Interviewer: The target is a DNA-formamidopyrimidine glycosylase family protein from Erysipelotrichales: MPELPEVETVRRTLKNFILDRPILGIDVYYNRIIQGDVSQFIETFTGEVFCDIDRVGKYLIFKCQHHAFVSHLRMEGKFHIVDCDEPVTKHTHVVFHMDHHQDLRYIDTRKFGRMEMVDLHDYRHQLPLKKLGPEPFDITSETLYKRLHHCSLPIKTALLDQSIMCGIGNIYANEICFYMHIDPRTRASRLSKKEWMN

The starting design is an 83-residue minibinder: MTREEIIEKAREYAEEFVEVVRDSGSLDGLGLSDEDIEKLKEIFVAIVLEEKGDEPVDDYMDEVLDDEEEYDKFMKELKEELK

Computed backbone of the complex, before any changes:
């Protein structure tokens, strides 16, 4: 399951392989992956060139010369770069045909992932990314309180628990405890709402 | 959002959620009739409204579909309520 560090790894890996490559065509086998008009998505991005991949939260932002789309992998979404002659598998839902007879293929066994066109220069202030807000402190504090105030685990252990899913790694969990002046062994349930919001 | 707007959004999410879950194969082998599918949508709405209260529901699918444990828990609850 792609966690925030895994999404960052996907971003870096894909960027190395798709930068400056044209989208020669797009096939969509499961339309619900594309939020909005599938034909418009295909028309908009056919002929574009991949210029960059950024990340906000767990969203990947594929930036092209004139347009951009975001991709959220959910639980099982992944990208493969393969030769176009490779058979399309059952769970392949979107295929971007690139140069050198290679495809960028989106695979998702559960079909929960989504792709959506966004404004190339203002995507941070539009849905779906608008509601993410300033990461990580403001969202993290309120979300952590709601999820953890009944948790009896040590706070560092609770912050690393997969159930808090804000992409918190060991280094970041330590920084939270340091900034808040909290012993990482303190039980999460012992912190007041005020302490969580600081 | 008004209460009516919250309910309408929950129904929109129920339609999409059930179709996505069906397409994922999560309902395969359960022998569900069309009536059962409509009941699942109603159960979805009830669960979402109970959990969200007066808050907007537009992120609920993101919460459930982004975490395998939450998805399994939610699907278990749906299946129990169907019975």
């Amino acid at each position: 399951m792609p966690e925030l560090p895994e999404v960052e790894t996907v971003r870096r890996t894909l960027k190395n392989f798709i930068l400056d490559r044209p989208i020669l065509g797009i096939d969509v086998y499961y339309n619900r992956i594309i939020q909005g008009d599938v034909s418009q998505f295909i028309e908009t991005f056919t002929g574009e060139v991949f210029c960059d991949i950024d990340r906000v939260g767990k969203y990947l932002i594929f930036k092209c010369q004139h347009h951009a789309f975001v991709s959220h992998l959910r639980m099982e979404g992944k990208f493969h770069i393969v030769d176009c002659d490779e058979p399309v598998t059952k769970h392949t839902h979107v295929v971007f045909h690139m140069d050198h007879h290679q495809d960028l293929r989106y695979i998702d066994t559960r079909k929960f992932g989504r792709m959506e066109m966004v404004d190339l220069h203002d995507y941070r202030h539009q849905l779906p990314l608008k509601k993410l807000g300033p990461e990580p402190f403001d969202i993290t504090s309120e979300t952590l309180y709601k999820r953890l105030h009944h948790c009896s685990l040590p706070i560092k252990t609770a912050l690393l628990d997969q159930s808090i899913m804000c992409g918190i790694g060991n280094i970041y969990a330590n920084e939270i405890c340091f900034y808040m002046h909290i012993d990482p062994r303190t039980r999460a349930s012992r912190l007041s709402k005020k302490e969580w919001m600081n | 959002m008004t209460r009516e707007e919250i309910i309408e959004k929950a129904r929109e999410y129920a339609e999409e959620f059930v179709e996505v879950v069906r397409d994922s194969g999560s309902l395969d082998g359960l022998g569900l009739s069309d009536e059962d599918i409509e009941k699942l949508k109603e159960i979805f709405v009830a669960i979402v409204l109970e959990e969200k209260g007066d808050e907007p529901v537009d992120d609920y699918m993101d919460e459930v579909l982004d975490d395998e444990e939450e998805y399994d828990k939610f699907m278990k609850e749906l299946k129990e309520e169907l019975k």

How does it sit on the target?

Designer: It is helical, with no reliable placement on the target. Every structure and outcome here comes from computation rather than measurement.

Interviewer: Good or bad for binding: E68W in the binder's fourth helix?

Designer: Bad, as predicted. An acid becomes a large aromatic, but neither version docks convincingly, so contacts can't explain the decline.

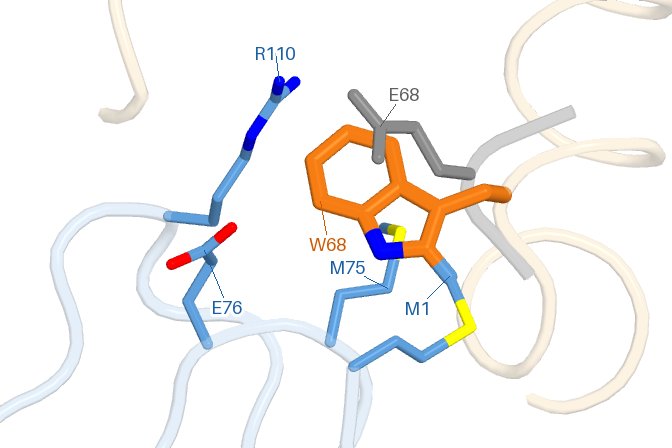
E68W near target M75, E76 and R110, with the old side chain gray, the new one orange and target residues blue. Each close-up shows one of several predicted models, with close polar atoms joined by dashes; the text follows the consensus of the predictions, so the two can differ.

Interviewer: Is binding better after D23Y, L65I, D66E and E68Y, or not?

Designer: It's predicted to be worse. These swaps span helices 1, 3 and 4, and still give no dependable pose to interpret. The start remains the current lead.

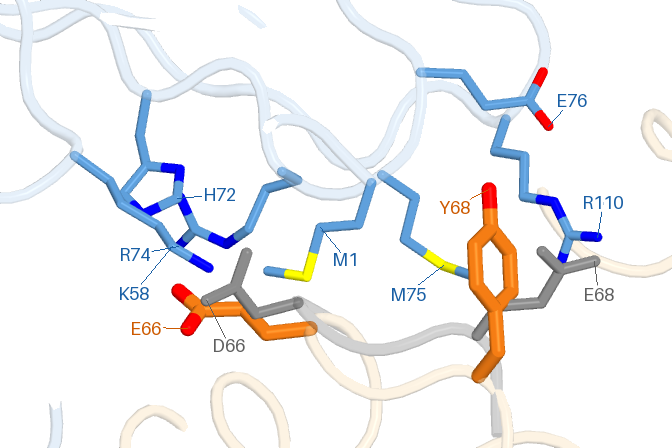
D66E and E68Y with target M1, R74, M75 and R110.

Interviewer: What do V21S and S24N in helix 1 do to binding?

Designer: They greatly strengthen predicted binding, and this mutant becomes the current lead. It now has a defined pose. N24 lies against target R110 and K111 and hydrogen-bonds to the R110 backbone, while S21 just grazes target F112. Asparagine's amide may reach where serine cannot, though neither swap can take sole credit.

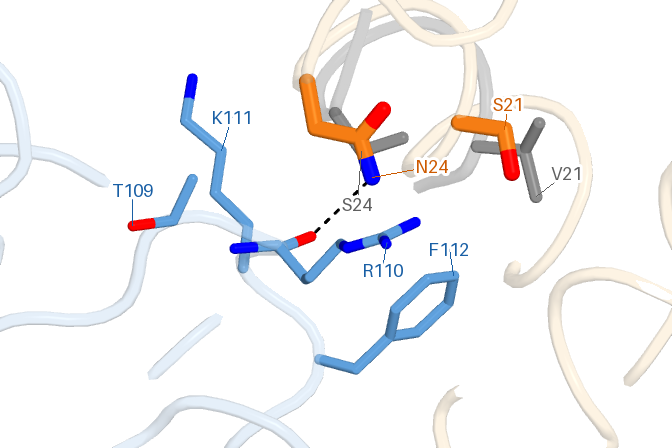
V21S and S24N with target R110, K111 and F112.

Interviewer: If we introduce V20A, S21V, K52L and E68D, should we expect improvement?

Designer: No, expect a steep decline. A20 and V21 rest on target F112, but position 20 loses target K111. D68 keeps the salt bridge to target R110, and position 52 stays off the interface. Binder D23 and D66 lose their bridges to target R32 and R74, and N24 stops packing against target R110. Helix 1 may be seated less well.

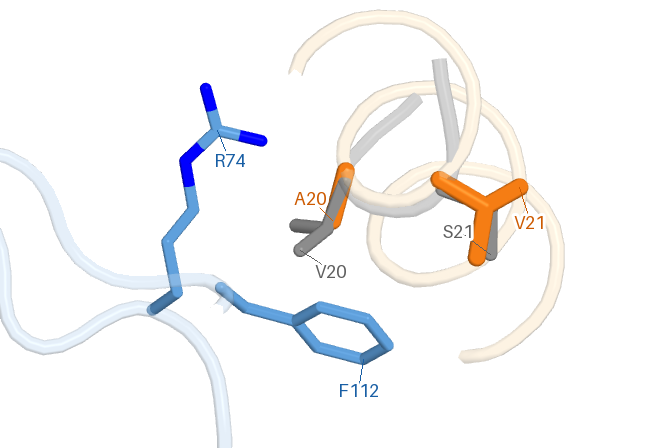
V20A and S21V with target R74 and F112, the old binder overlaid on the new pose.

Interviewer: Imagine the current lead with only L65W and D66F. How would its affinity compare?

Designer: Far lower predicted affinity. In helix 3, L65 nestles against target R74 and F112 and shares a backbone hydrogen bond with target M75. D66 touches target M1 and pairs with target R74. With the aromatics, no reliable pose remains, perhaps reflecting both altered shape and lost charge.

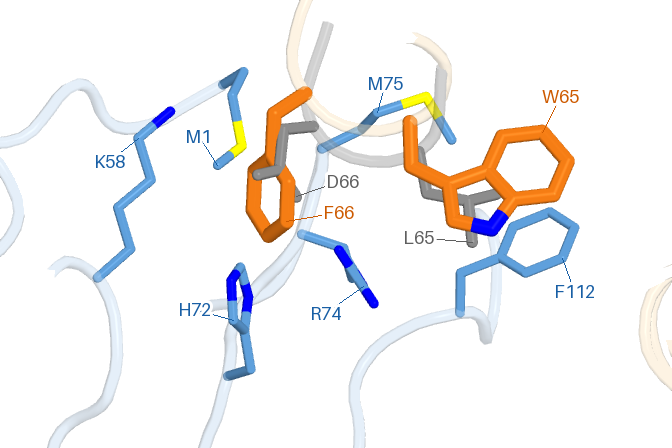
L65W and D66F overlaid on the earlier pose, with target M1, R74, M75 and F112.

Interviewer: L82F in helix 4: good or bad?

Designer: Good, by prediction, and it joins the current lead. Neither side chain holds a contact with the target, so the interface doesn't explain the gain. Phenylalanine might improve the binder's own packing.

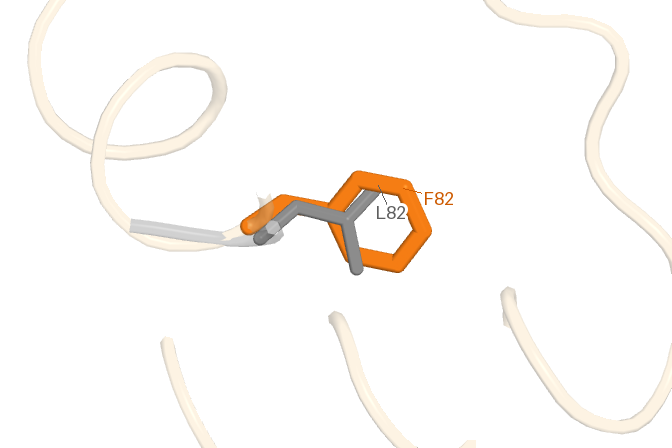
L82F, the old binder overlaid on the new pose, with no target residue close enough to draw.

Interviewer: Is binding better after L65Y?

Designer: No, it's predicted to be much worse. Tyrosine meets target R74 and F112 as leucine does, but binder D72 loses its salt bridge to target R110. This site may suit leucine's particular shape, so merely touching the same neighbours isn't enough.

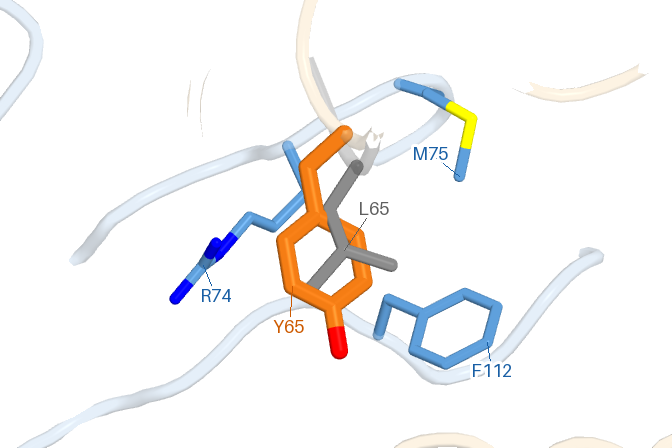
L65Y with target R74, M75 and F112.

Interviewer: What do E16D and D62Y do?

Designer: They sharply weaken predicted binding. E16 in helix 1 forms a salt bridge with target R114, and D62 in helix 3 bridges to target R74 and K131. The mutant has no settled placement. Shortening one acid and removing the other plausibly undermines those pairings.

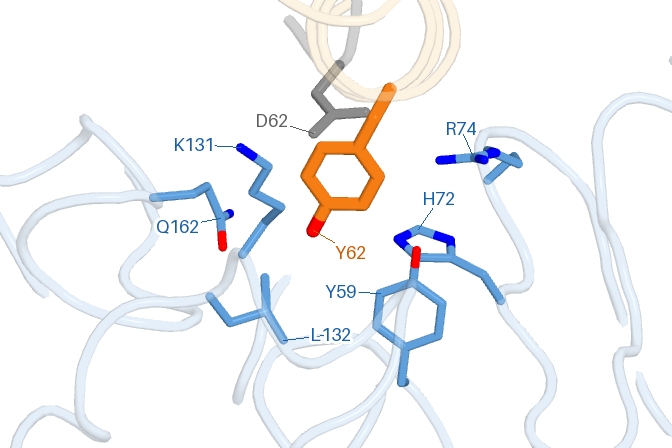
D62Y with target H72, R74 and K131.

Interviewer: Should we expect improvement from E68D alone?

Designer: No, expect no meaningful change, so E68 stays. Either acid pairs with target R110 while sitting near the like charge of target E76. Aspartate adds packing against target M75 and E76 without evident benefit. Length seems to matter little here.

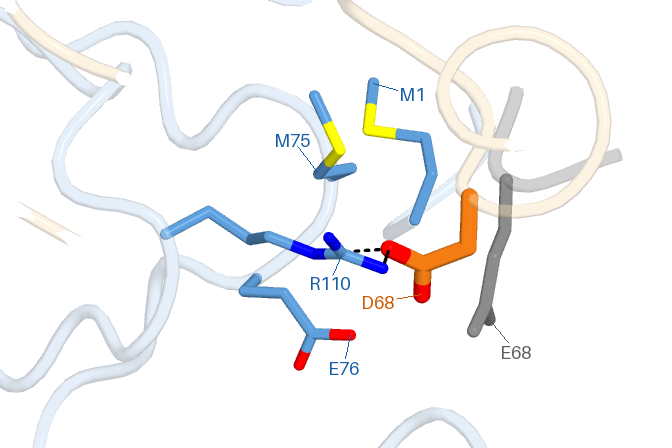
E68D with target M75, E76 and R110, the old binder overlaid on the new pose.

Interviewer: Picture a mutant differing only by V64R. How does its affinity compare?

Designer: Lower, as modelled. V64 in helix 3 brushes target M75, whereas arginine finds no lasting partner. Binder E15 and E16 gain bridges to target R32 and R74, but F17 loses its packing with target F112, N24 its packing with target K111, and D66 its bridge to target R74. The interface apparently shifts unfavourably.

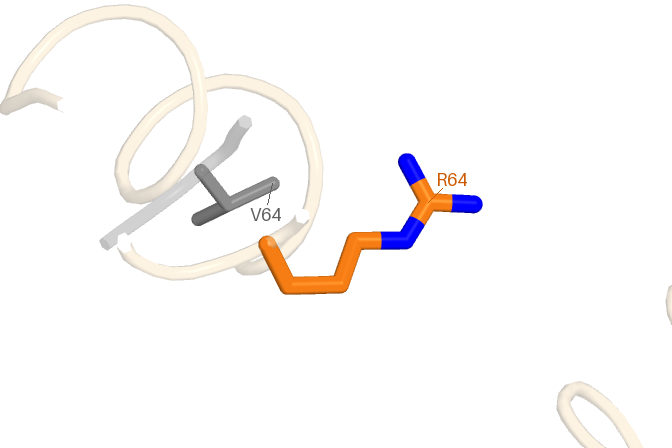
V64R, with no target residue close enough to draw.

Interviewer: Good or bad: E12Q, F44A, A46E and E81R together?

Designer: Good, the prediction says, and all four enter the current lead. These positions in helices 1, 2 and 4 make no sustained target contact before or after, so the gain is unexplained. Binder D72 loses its bridge to target R110 here too, suggesting that this loss alone doesn't account for L65Y.

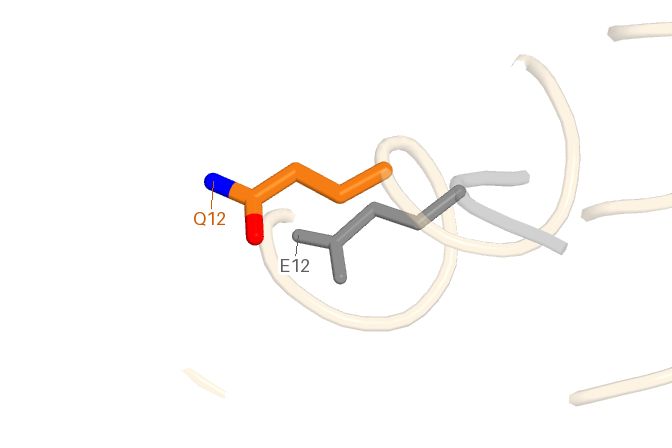
E12Q, with no target residue near enough to show.

Interviewer: Is binding better after V20Q, D58W, D59Q and E68D, or not?

Designer: It's predicted to be far worse. Q20 keeps target F112 but trades packing against target K111 for a hydrogen bond to its backbone. In helix 3, W58 leans more fully on target K131, and Q59 replaces a like-charge encounter with target D161 by a hydrogen bond. Binder E19 gains a bridge to target R32, while D66 loses its bridge to target R74. Losing that bridge and the nonpolar valine may outweigh the additions.

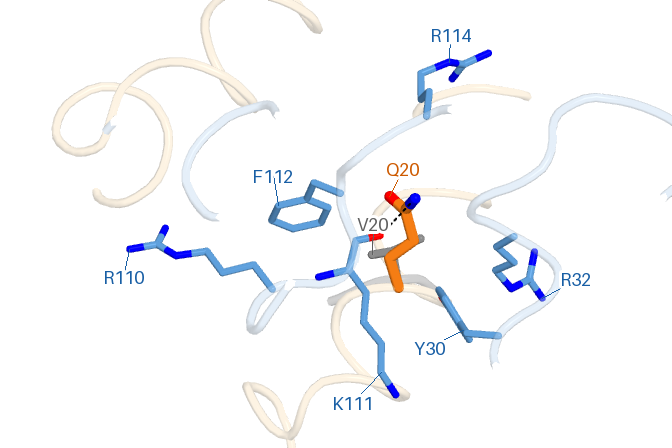
V20Q with target R32, K111 and F112.

Interviewer: What do D23K and D67N do to binding?

Designer: They weaken it greatly in the prediction. D23 packs against and hydrogen-bonds to target Y30, and its backbone bonds to target K111. Lysine only skims both, and binder N24 loses its packing with target K111. Loop position 67 grazes target M75 either way, so I suspect position 23, though it isn't isolated here.

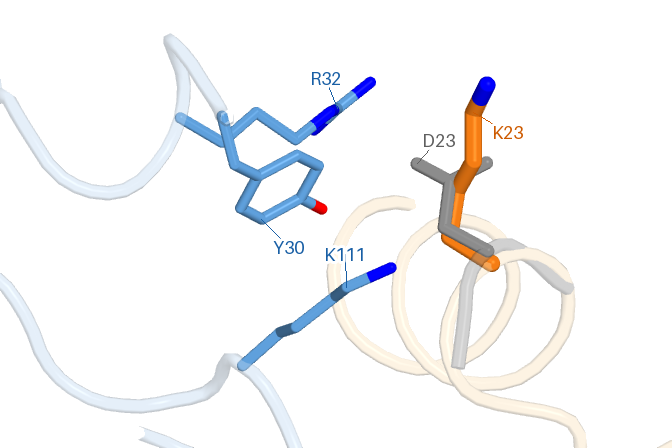
D23K with target Y30, R32 and K111.

Interviewer: If we introduce D66A and D67T, should the binder improve?

Designer: No, expect a large decline. D66 lies against target M1 and R74 and pairs with that arginine's charge. A66 and T67 only brush target M1 and M75. Binder E15 gains a bridge to target R32 and L65 gains packing with target M75, but these apparently can't replace the acid.

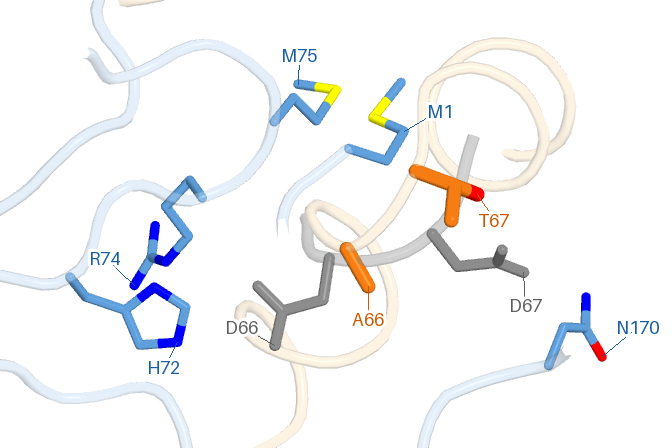
D66A and D67T with target M1, R74 and M75.

Interviewer: Imagine D23L as the only swap. How would affinity compare?

Designer: Much lower, by prediction. Leucine preserves the packing with target Y30 and the backbone bond to target K111, but cannot hydrogen-bond to that tyrosine through its side chain. Lysine loses the same bond, which suggests aspartate's polar contact matters.

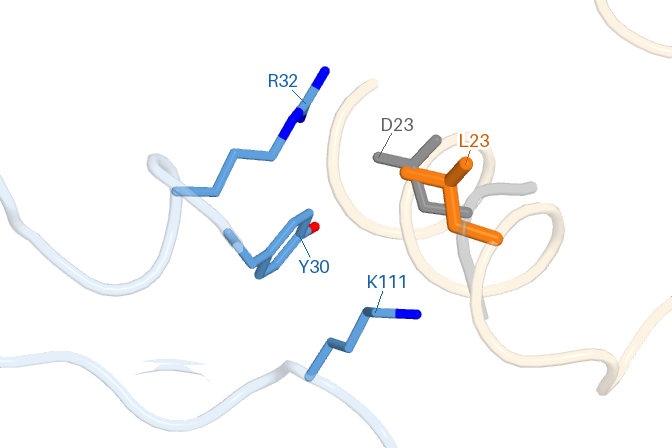
D23L with target Y30, R32 and K111.

Interviewer: Good or bad for binding: N24K, L65M, D66Q and Y71E?

Designer: Very bad, as computed, and the binder loses its defined pose. Y71 in helix 4 normally rests against target M75, R110 and F112. This mutant replaces that ring along with N24, which bonds to target R110, and L65 and D66, which hold target R74. The blame can't be divided.

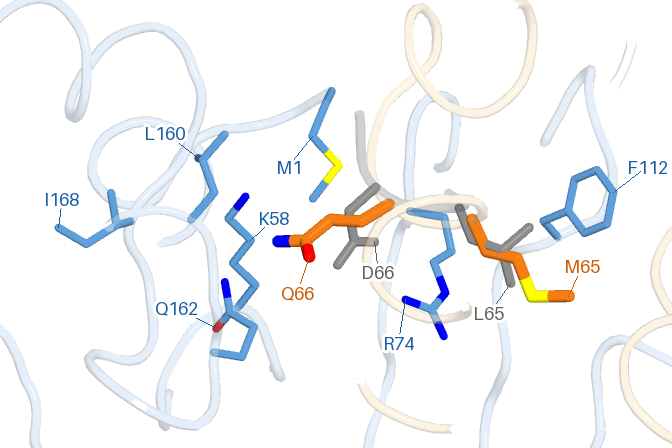
L65M and D66Q overlaid on the earlier pose, with target M1, R74 and F112.

Interviewer: Which design comes out best overall?

Designer: The one carrying V21S, S24N, L82F, E12Q, F44A, A46E and E81R. It is predicted to bind far better than the start, with a confidently modelled interface: MTREEIIEKARQYAEEFVEVSRDNGSLDGLGLSDEDIEKLKEIAVEIVLEEKGDEPVDDYMDEVLDDEEEYDKFMKELKERFK

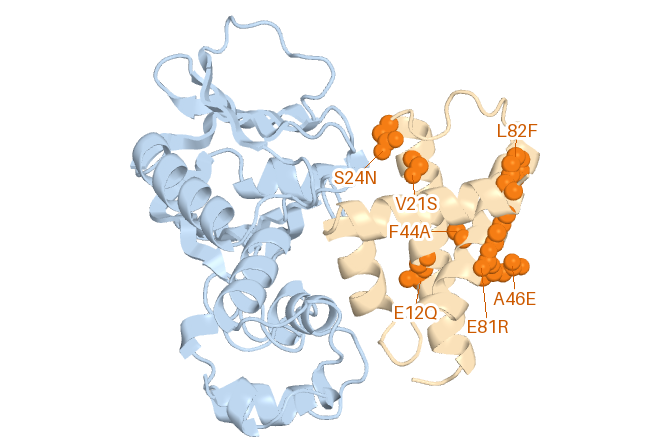
The final complex, with the target pale blue, the binder pale orange and side chains that differ from the start as orange spheres.

Interviewer: So what does this target want from a binder?

Designer: The predictions favour nonpolar packing around target F112, supplied by binder F17, V20, L65 and Y71, with leucine preferred at 65. They also favour acids facing the target's arginines: E16 for R114, D62 and D66 for R74, and either acid at 68 for R110. On helix 1, they favour D23 hydrogen-bonding to target Y30 and N24 to the backbone of target R110.

They disfavour aromatics at 65, arginine at 64, leucine at 23, and combinations that replace V20 or strip those acids. Binder E55 and D59 remain near the like charge of target D161, but no mutant isolates the effect of relieving that. Swaps away from the interface can help, while extra contacts are no guarantee of better predicted binding.